# Designing a minibinder for a CipC-like protein

The target was a CipC-like antibiotic response protein from Dikarya.

Target sequence: MALFSSDSEQARAHDQVTNKPHEAKWTHELLGGAAAFEAAKIYQDHEAKNGRPKSHAMAKELLAGAIGAFVDREVESKGLDHIDAAKAKRHAQKQVEEVLPQDPS

Starting binder: SEEEAKKLFKKLNDDDKEAVRLFRSQVQEVADRKKKGVGSKRAFLMKIRVFQKSIKTVAKKNKNSESYTALLRLLLAELDEIEKAVQ

Predicted complex (target, then binder):
């Protein structure tokens, strides 16, 4: 509910301060989801070039490295220092591990 | 319904528009990769499923925005069709 009475025109005009441009309201879920997607893309490209990782543990490490790199880059480039980067990385890792094949073949 | 999607998008606040743009670009990447050839079906389906989970998580956290969740469901439907086509 906005104040837009003409009697409070200065309050109404300066209530537009709440419309200041700033970083999108990134959450650790949105950042983590984007990181998980990018990691899965990197995994797909790696598998196409190098074949399947030799073990489930190696697949997890590849994904963790990709997630870490993405989160760190996005936090720096978008100025997201207010987001818990560790929580975003953990969220992303959980997402990729839930869909990662358990068999190494 | 592209026209329905455009109407829903116009109703979004700026934060939701930015998130939808991100998700739209990711759907486009998936569609483009399908056209180029997926290589390993397993790895491609993993990427789709990770993305479906991400959209579902965001939709659950933002149930208060009907236009936003409706758009997210349209994006999920598009991903579901791509997944089905690949198996």
């Amino acid at each position: 509910m906005a104040l837009f009475s003409s009697d409070s025109e200065q309050a109404r005009a300066h209530d537009q301060v709440t419309n200041k441009p700033h970083e999108a309201k990134w959450t650790h879920e949105l950042l983590g989801g984007a990181a998980a997607f990018e990691a899965a893309k990197i995994y797909q490209d790696h598998e196409a070039k190098n074949g399947r990782p030799k073990s489930h543990a190696m697949a997890k490490e590849l994904l963790a490295g990709a997630i870490g790199a993405f989160v760190d880059r996005e936090v720096e480039s978008k100025g997201l220092d207010h987001i818990d980067a560790a929580k975003a990385k953990r969220h992303a890792q959980k997402q990729v591990e839930e869909v990662l094949p358990q068999d190494p073949s | 319904s592209e026209e329905e999607a455009k109407k829903l998008f116009k109703k979004l606040n700026d934060d939701d528009k930015e998130a939808v743009r991100l998700f739209r670009s990711q759907v486009q990447e998936v569609a483009d990769r399908k056209k180029k050839g997926v290589g390993s079906k397993r790895a491609f389906l993993m990427k789709i499923r990770v993305f479906q989970k991400s959209i579902k998580t965001v939709a659950k956290k933002n149930k208060n925005s009907e236009s936003y969740t409706a758009l997210l469901r349209l994006l999920l439907a598009e991903l579901d069709e791509i997944e089905k086509a690949v198996q």

All structures and binding effects described here were computed, and none was measured.

## The second and third helices

The first variant changed the binder's Asp15 to Glu and Phe44 to Ile. Asp15, in the second helix, had rested against target Lys25, and Phe44, in the third, against target Gln44. Computed binding went down sharply. No reliable complex emerged, so although Glu preserved the charge and Ile the hydrophobicity, neither replacement could be assessed separately.

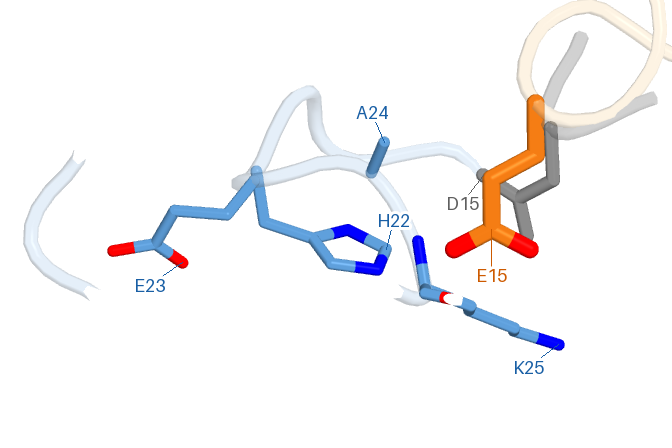
Asp15 to Glu near target His22 and Lys25, with the old side chain gray, the new one orange and target residues blue. Each close-up shows one of several predicted models, with close polar atoms joined by dashes; the description keeps to bonds found in a majority of the models.

Next came Asp15 to Asn, Met46 to Gln and Lys53 to Gln. Besides the Asp15 contact, these involved Met46, which lay among target Tyr43, Leu63, Val99 and Leu100, and Lys53, which formed a salt bridge with target Glu98. The variant ranked far worse than the template, the best design so far. Its placement was uncertain, but putting a polar amide in a hydrophobic patch and giving up a charge pair were both plausible costs.

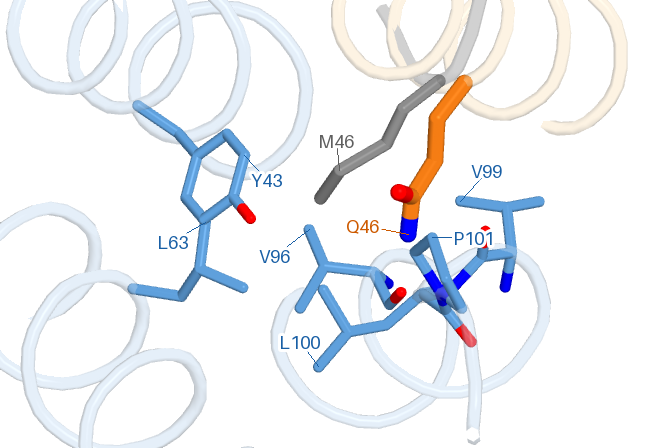
Met46 to Gln, with target Tyr43, Leu63, Val99 and Leu100.

Another variant combined Asp15 to Phe, Glu29 to Met and Phe44 to Glu, at binder positions that had touched target Lys25, Lys41 and Gln44, respectively. The predicted effect was strongly negative. The model found no convincing arrangement, and the loss of acidic groups beside two target lysines was only one possible cause.

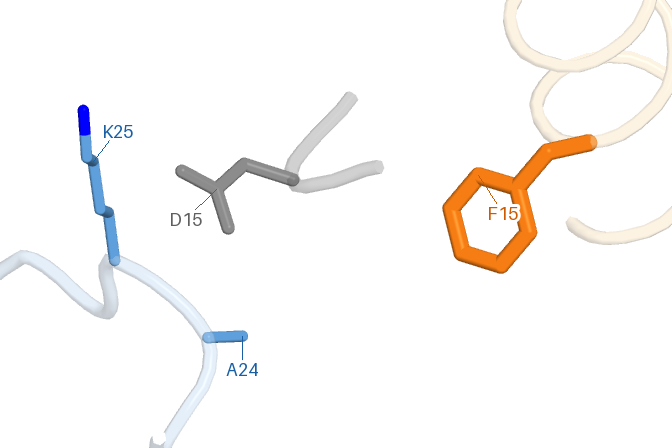
Asp15 to Phe beside target Ala24 and Lys25.

## Around the edges of the interface

Glu18 to Leu, in the binder's second helix, was paired with Glu78 to Gln, in its fourth. Neither glutamate had touched the target consistently. By the model, this variant was much less likely to bind. It had no dependable bound structure, and the template's contacts offered no explanation.

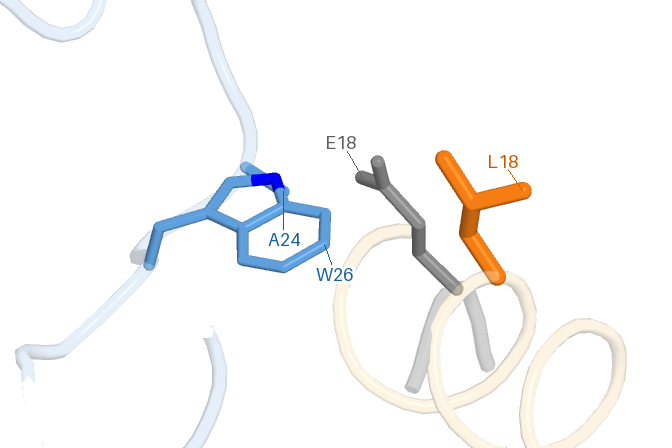
Glu18 to Leu near target Ala24 and Trp26.

The following variant carried Asp15 to Ala, Ala43 to Met and Phe44 to Met. Binder Ala43 had sat against target Tyr43 and Gln44, while Asp15 and Phe44 had met target Lys25 and Gln44. Computed binding fell steeply, and the complex could not be modelled with confidence. A long methionine may have crowded the space that suited alanine, although the other replacements could also have contributed.

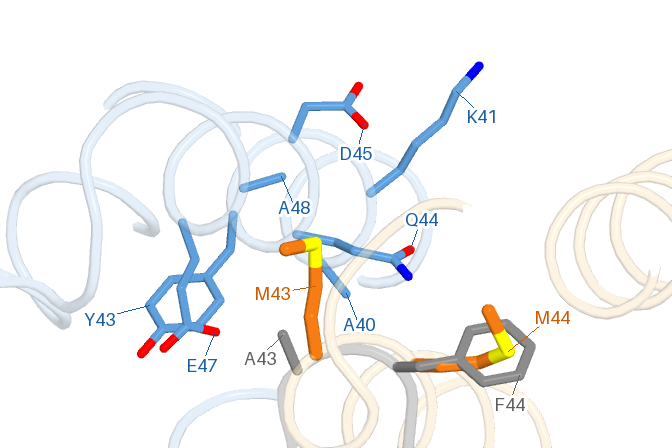
Ala43 to Met and Phe44 to Met, with target Tyr43, Gln44 and Glu47.

Phe9 to Trp enlarged a residue in the binder's first helix that had no regular contact with the target. This variant ranked far below the template and gave no trustworthy complex. Interface contacts did not account for that; perhaps the larger ring disturbed the binder's own packing.

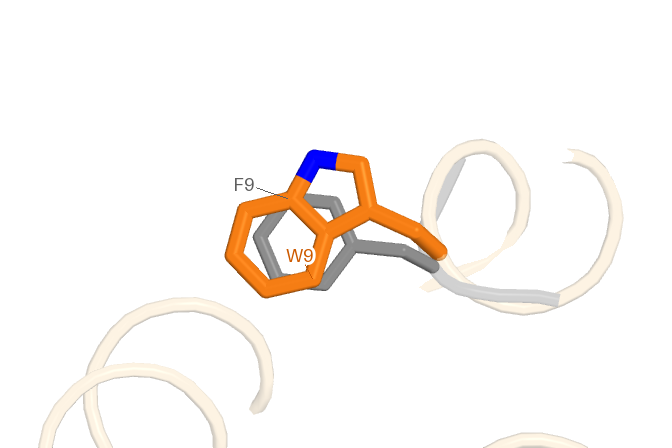
Phe9 to Trp, with no target residue close enough to be drawn.

## Along the third helix

Lys61 to Asp reversed the charge of a binder residue that had leaned on target Glu29 and formed a salt bridge with it. The variant was predicted to bind much more weakly. Although no clear structure resulted, the likely reason was simple: an attractive pair had been exchanged for two negative charges.

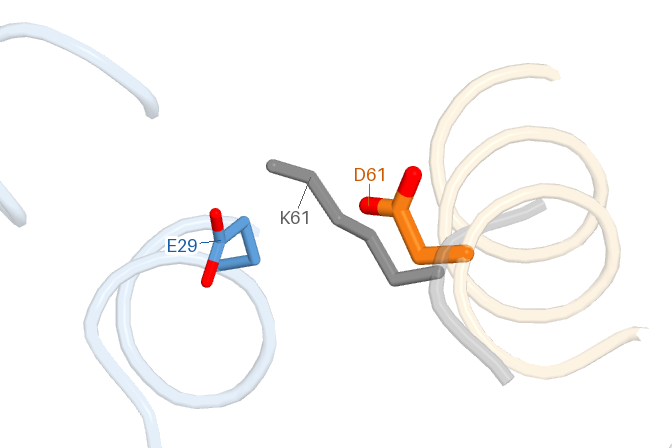
Lys61 to Asp opposite target Glu29.

Ala43 to Arg, Lys47 to Glu and Ser54 to Asn were then made together. Binder Ala43 had touched target Tyr43 and Gln44, and Ser54 had touched target Gly33. Lys47 had stretched across target Phe37, Ala40 and Lys41 and hydrogen-bonded to target Gln44. The predicted effect was heavily negative, with no settled binding position. Glutamate probably covered that largely nonpolar surface less well than lysine's long hydrocarbon stem, and arginine may have been too bulky, but neither idea was tested alone.

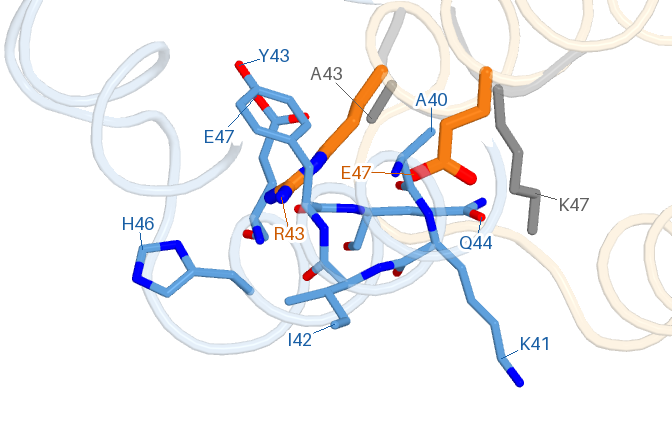
Lys47 to Glu and Ala43 to Arg, with target Ala40, Lys41, Tyr43 and Gln44.

The next variant combined Asp15 to Trp, Lys47 to Trp and Ser54 to His. The old residues had met target Lys25, the target surface around Phe37, and target Gly33, respectively. Computed binding went up, and this variant became the template.

Trp47 covered target Phe37, Ala40 and Lys41, and hydrogen-bonded to the backbone of Phe37 in place of lysine's bond to Gln44. His54 reached target Leu30 as well as Gly33, and Trp15 touched target Lys20 and Lys25. Elsewhere, binder Glu29 gained a salt bridge to target Lys41, while binder Phe23 lost contact with target Leu30 and binder Arg33 with target Gln44. Broad rings plausibly suited a target helix whose small glycine and alanine residues left room for them, though no single replacement could take the credit.

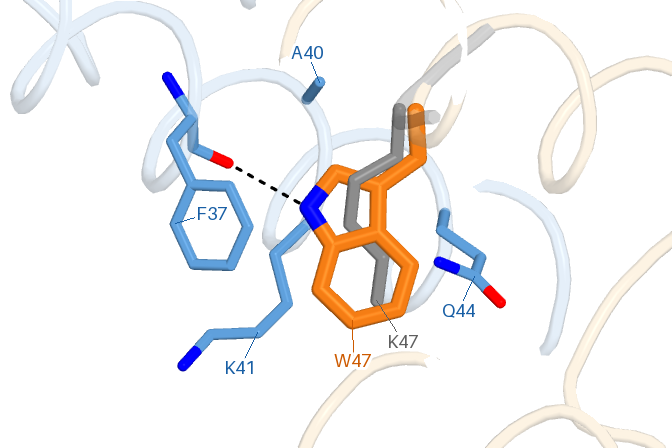
Lys47 to Trp, with target Phe37, Ala40, Lys41 and Gln44.

His54 to Gly removed the binder side chain lying on target Leu30 and Gly33. The variant was far less likely to bind, by the model, and could not be placed reliably. Glycine presumably left that patch uncovered, and its flexibility may also have destabilized the helix.

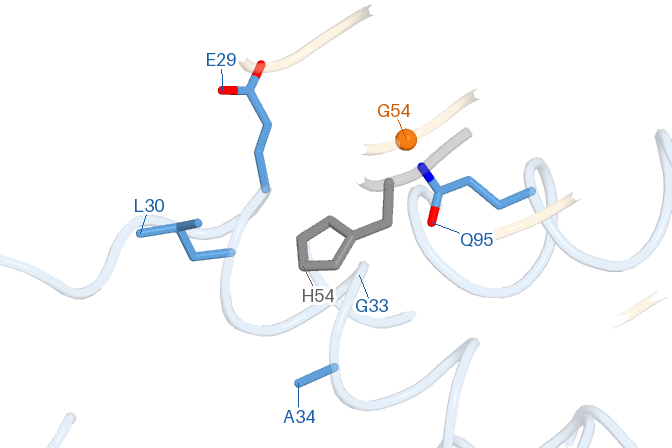
His54 to Gly near target Leu30 and Gly33.

## The connecting loop and the second helix

Ser40 to Thr was combined with Phe44 to Ile. Binder Ser40, in the loop before the third helix, had hydrogen-bonded to target Glu47, whereas Phe44 only grazed target Gln44 in this template. The pair ranked much worse and produced no credible complex. Threonine retained a hydroxyl, but both new side chains branched close to the backbone, which might have strained the loop or the start of the helix.

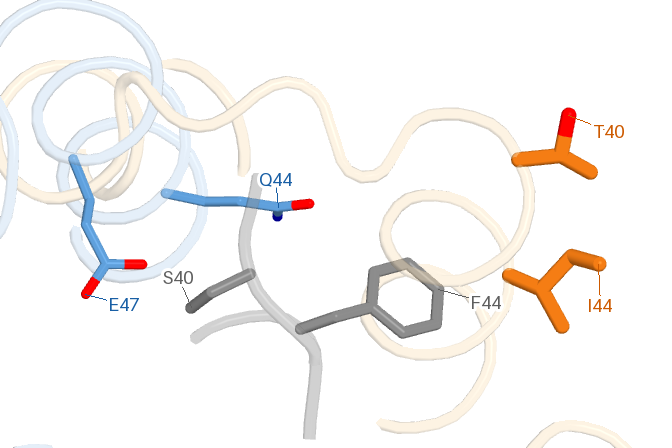
Ser40 to Thr and Phe44 to Ile beside target Gln44 and Glu47.

Trp15 to Asp restored a starting residue and came with Gln26 to Met. Binder Trp15 had lain against target Lys20 and Lys25, and Gln26 against target Phe37. The variant was predicted to bind more tightly and was carried forward as the template. Asp15 touched target Lys25 and hydrogen-bonded to target His22, Met26 kept the Phe37 contact, and binder Phe9 now met target Phe4. Methionine may have been a better partner for an aromatic ring, and aspartate for a polar, basic edge. Their shares were unresolved, but Trp15 was evidently dispensable.

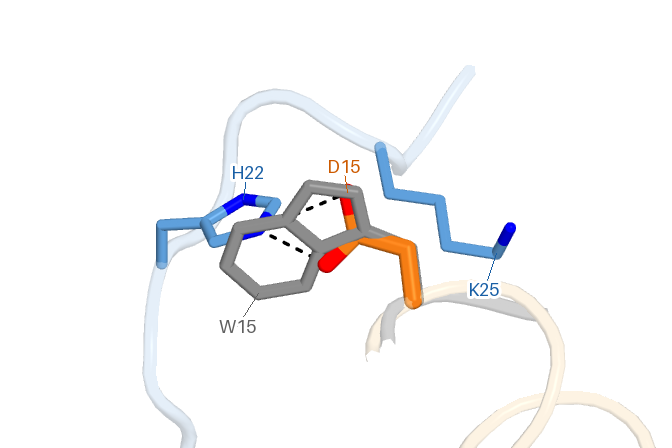
Trp15 to Asp, with target His22 and Lys25.

Glu18 to Leu was then tried alone, at a binder position that just brushed target Pro21. Computed binding went down. Leu18 made only glancing contact with target Asn19, Ala24 and Trp26. Binder Arg33 regained its hydrogen bond to target Gln44, but the Asp15 bond to target His22 and the Phe9 contact with target Phe4 disappeared. Leucine apparently found too little hydrophobic surface to make up for replacing a soluble, charged residue.

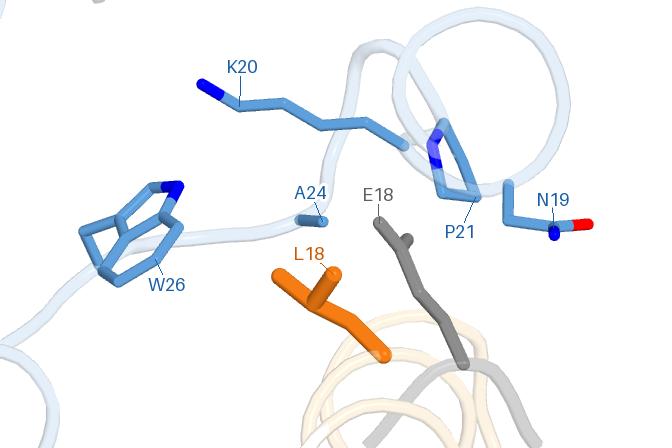
Glu18 to Leu near target Asn19, Pro21, Ala24 and Trp26.

## Across the central face

Phe44 to Trp, Arg49 to Glu and Phe51 to Trp all altered the binder's third helix. Phe44 had skimmed target Gln44, Arg49 had rested on target Val99, and Phe51 on target Phe37. The predicted effect was strongly negative, and the bound arrangement was doubtful. Tryptophan at 51 may have overfilled the space around target Phe37, which binder Met26 and Trp47 already shared, though the other replacements were possible causes too.

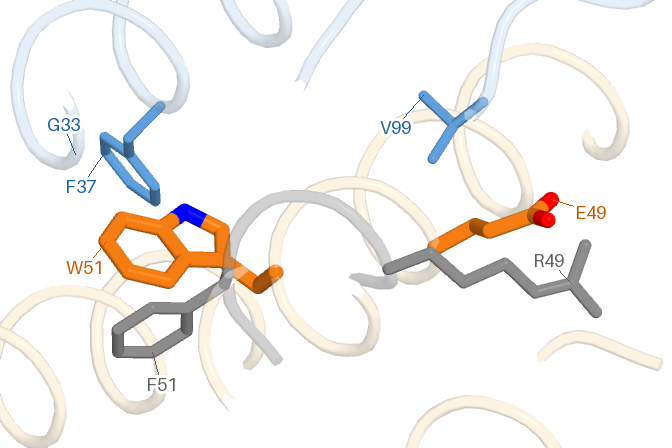
Phe51 to Trp and Arg49 to Glu, with target Gly33, Phe37 and Val99.

Asp15 to Tyr was paired with His54 to Gln. Binder Asp15 had engaged target His22 and Lys25, while His54 had covered target Leu30 and Gly33. This variant ranked worse than the template. Tyr15 kept only the Lys25 contact and Gln54 only the Gly33 contact, so the missing hydrogen bond to His22, the reduced coverage of Leu30, or both could have been responsible.

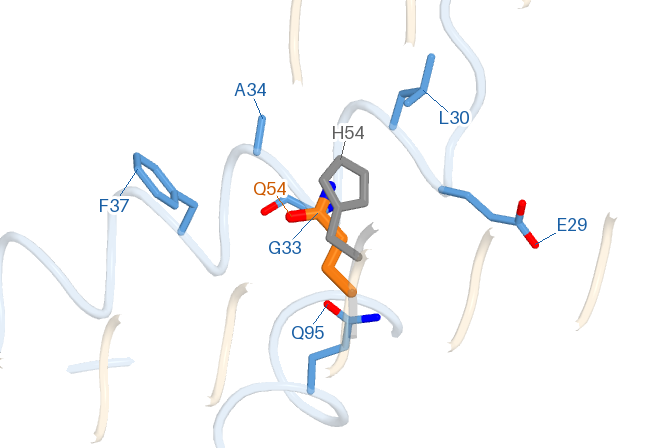
His54 to Gln near target Leu30, Gly33 and Ala34.

Glu29 to Thr shortened a binder residue that had touched target Phe37 and formed a salt bridge with target Lys41, while also lying near the like-charged target Glu38. Weaker binding was predicted. Thr29 scarcely reached Phe37 or Lys41, and the binder's Phe9 and Asp15 lost their links to target Phe4 and His22. Glutamate's reach and its pairing with lysine probably outweighed any repulsion from Glu38.

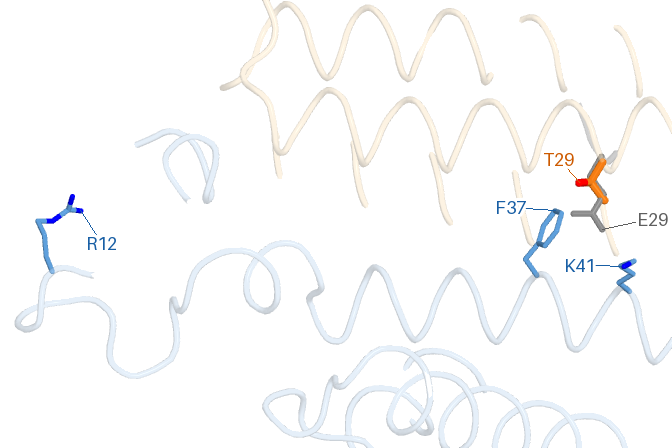
Glu29 to Thr, with target Phe37 and Lys41.

Met46 to Phe changed the binder residue nestled among target Tyr43, Leu63, Val99 and Leu100. The predicted effect was positive, and the replacement was kept. Phe46 preserved those contacts and added target Ala40, Val96 and Pro101. Elsewhere, binder Ala5 met target Phe4, and binder Thr57 hydrogen-bonded to target Gln95. The broad, rigid ring likely filled this hydrophobic pocket more completely than methionine had.

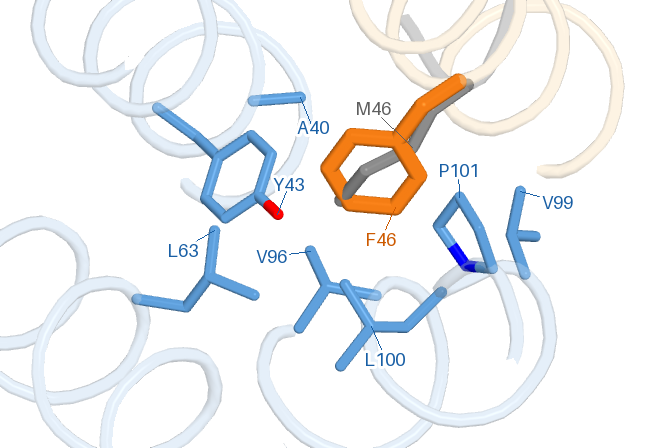
Met46 to Phe among target Ala40, Tyr43, Leu63, Val96, Val99, Leu100 and Pro101.

## The interface as a whole

That last variant was the best overall, ranking far better than the start, with a confidently predicted interface. It retained Gln26 to Met, Met46 to Phe, Lys47 to Trp and Ser54 to His.

Final binder: SEEEAKKLFKKLNDDDKEAVRLFRSMVQEVADRKKKGVGSKRAFLFWIRVFQKHIKTVAKKNKNSESYTALLRLLLAELDEIEKAVQ

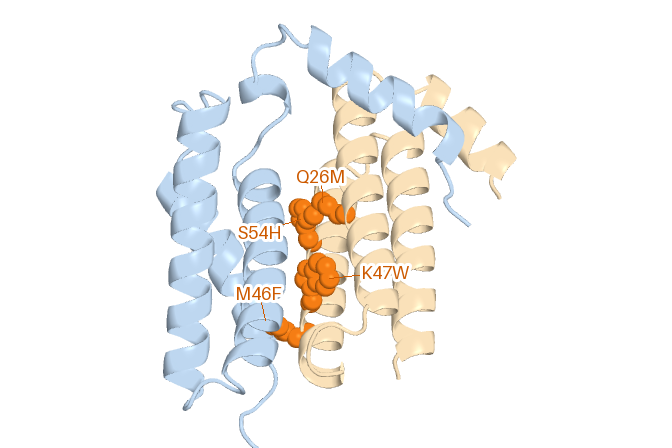
The final complex, with the target pale blue, the binder pale orange and side chains that differ from the start as orange spheres.

The predictions favored a hydrophobic center built on the binder's third helix: phenylalanine at 46 for the target pocket around Tyr43, Leu63 and Val99, and histidine at 54 over target Leu30 and Gly33. Binder Trp47 and Met26 joined Val30 and Phe51 around target Phe37, although each arrived alongside other replacements. Target Phe4 also drew contacts from the binder's first, second and fourth helices.

Around that center, the model favored complementary polar groups. The clearest cases were binder Lys61 opposite target Glu29 and binder Glu29 opposite target Lys41. The final design also paired binder Lys53 with target Glu98, Arg33 with target Asp45, and Ser40 with target Glu47, and it kept acidic residues at binder positions 15 and 18.

The predictions argued against reversing the charge at binder position 61, shortening the side chain at 29, or placing glycine at 54, leucine at 18 or tryptophan at 9. Changes to binder Ala43 and Phe44 also fared poorly, though only combinations were tried. Added bulk was favored chiefly where the target offered a nonpolar surface with room to receive it.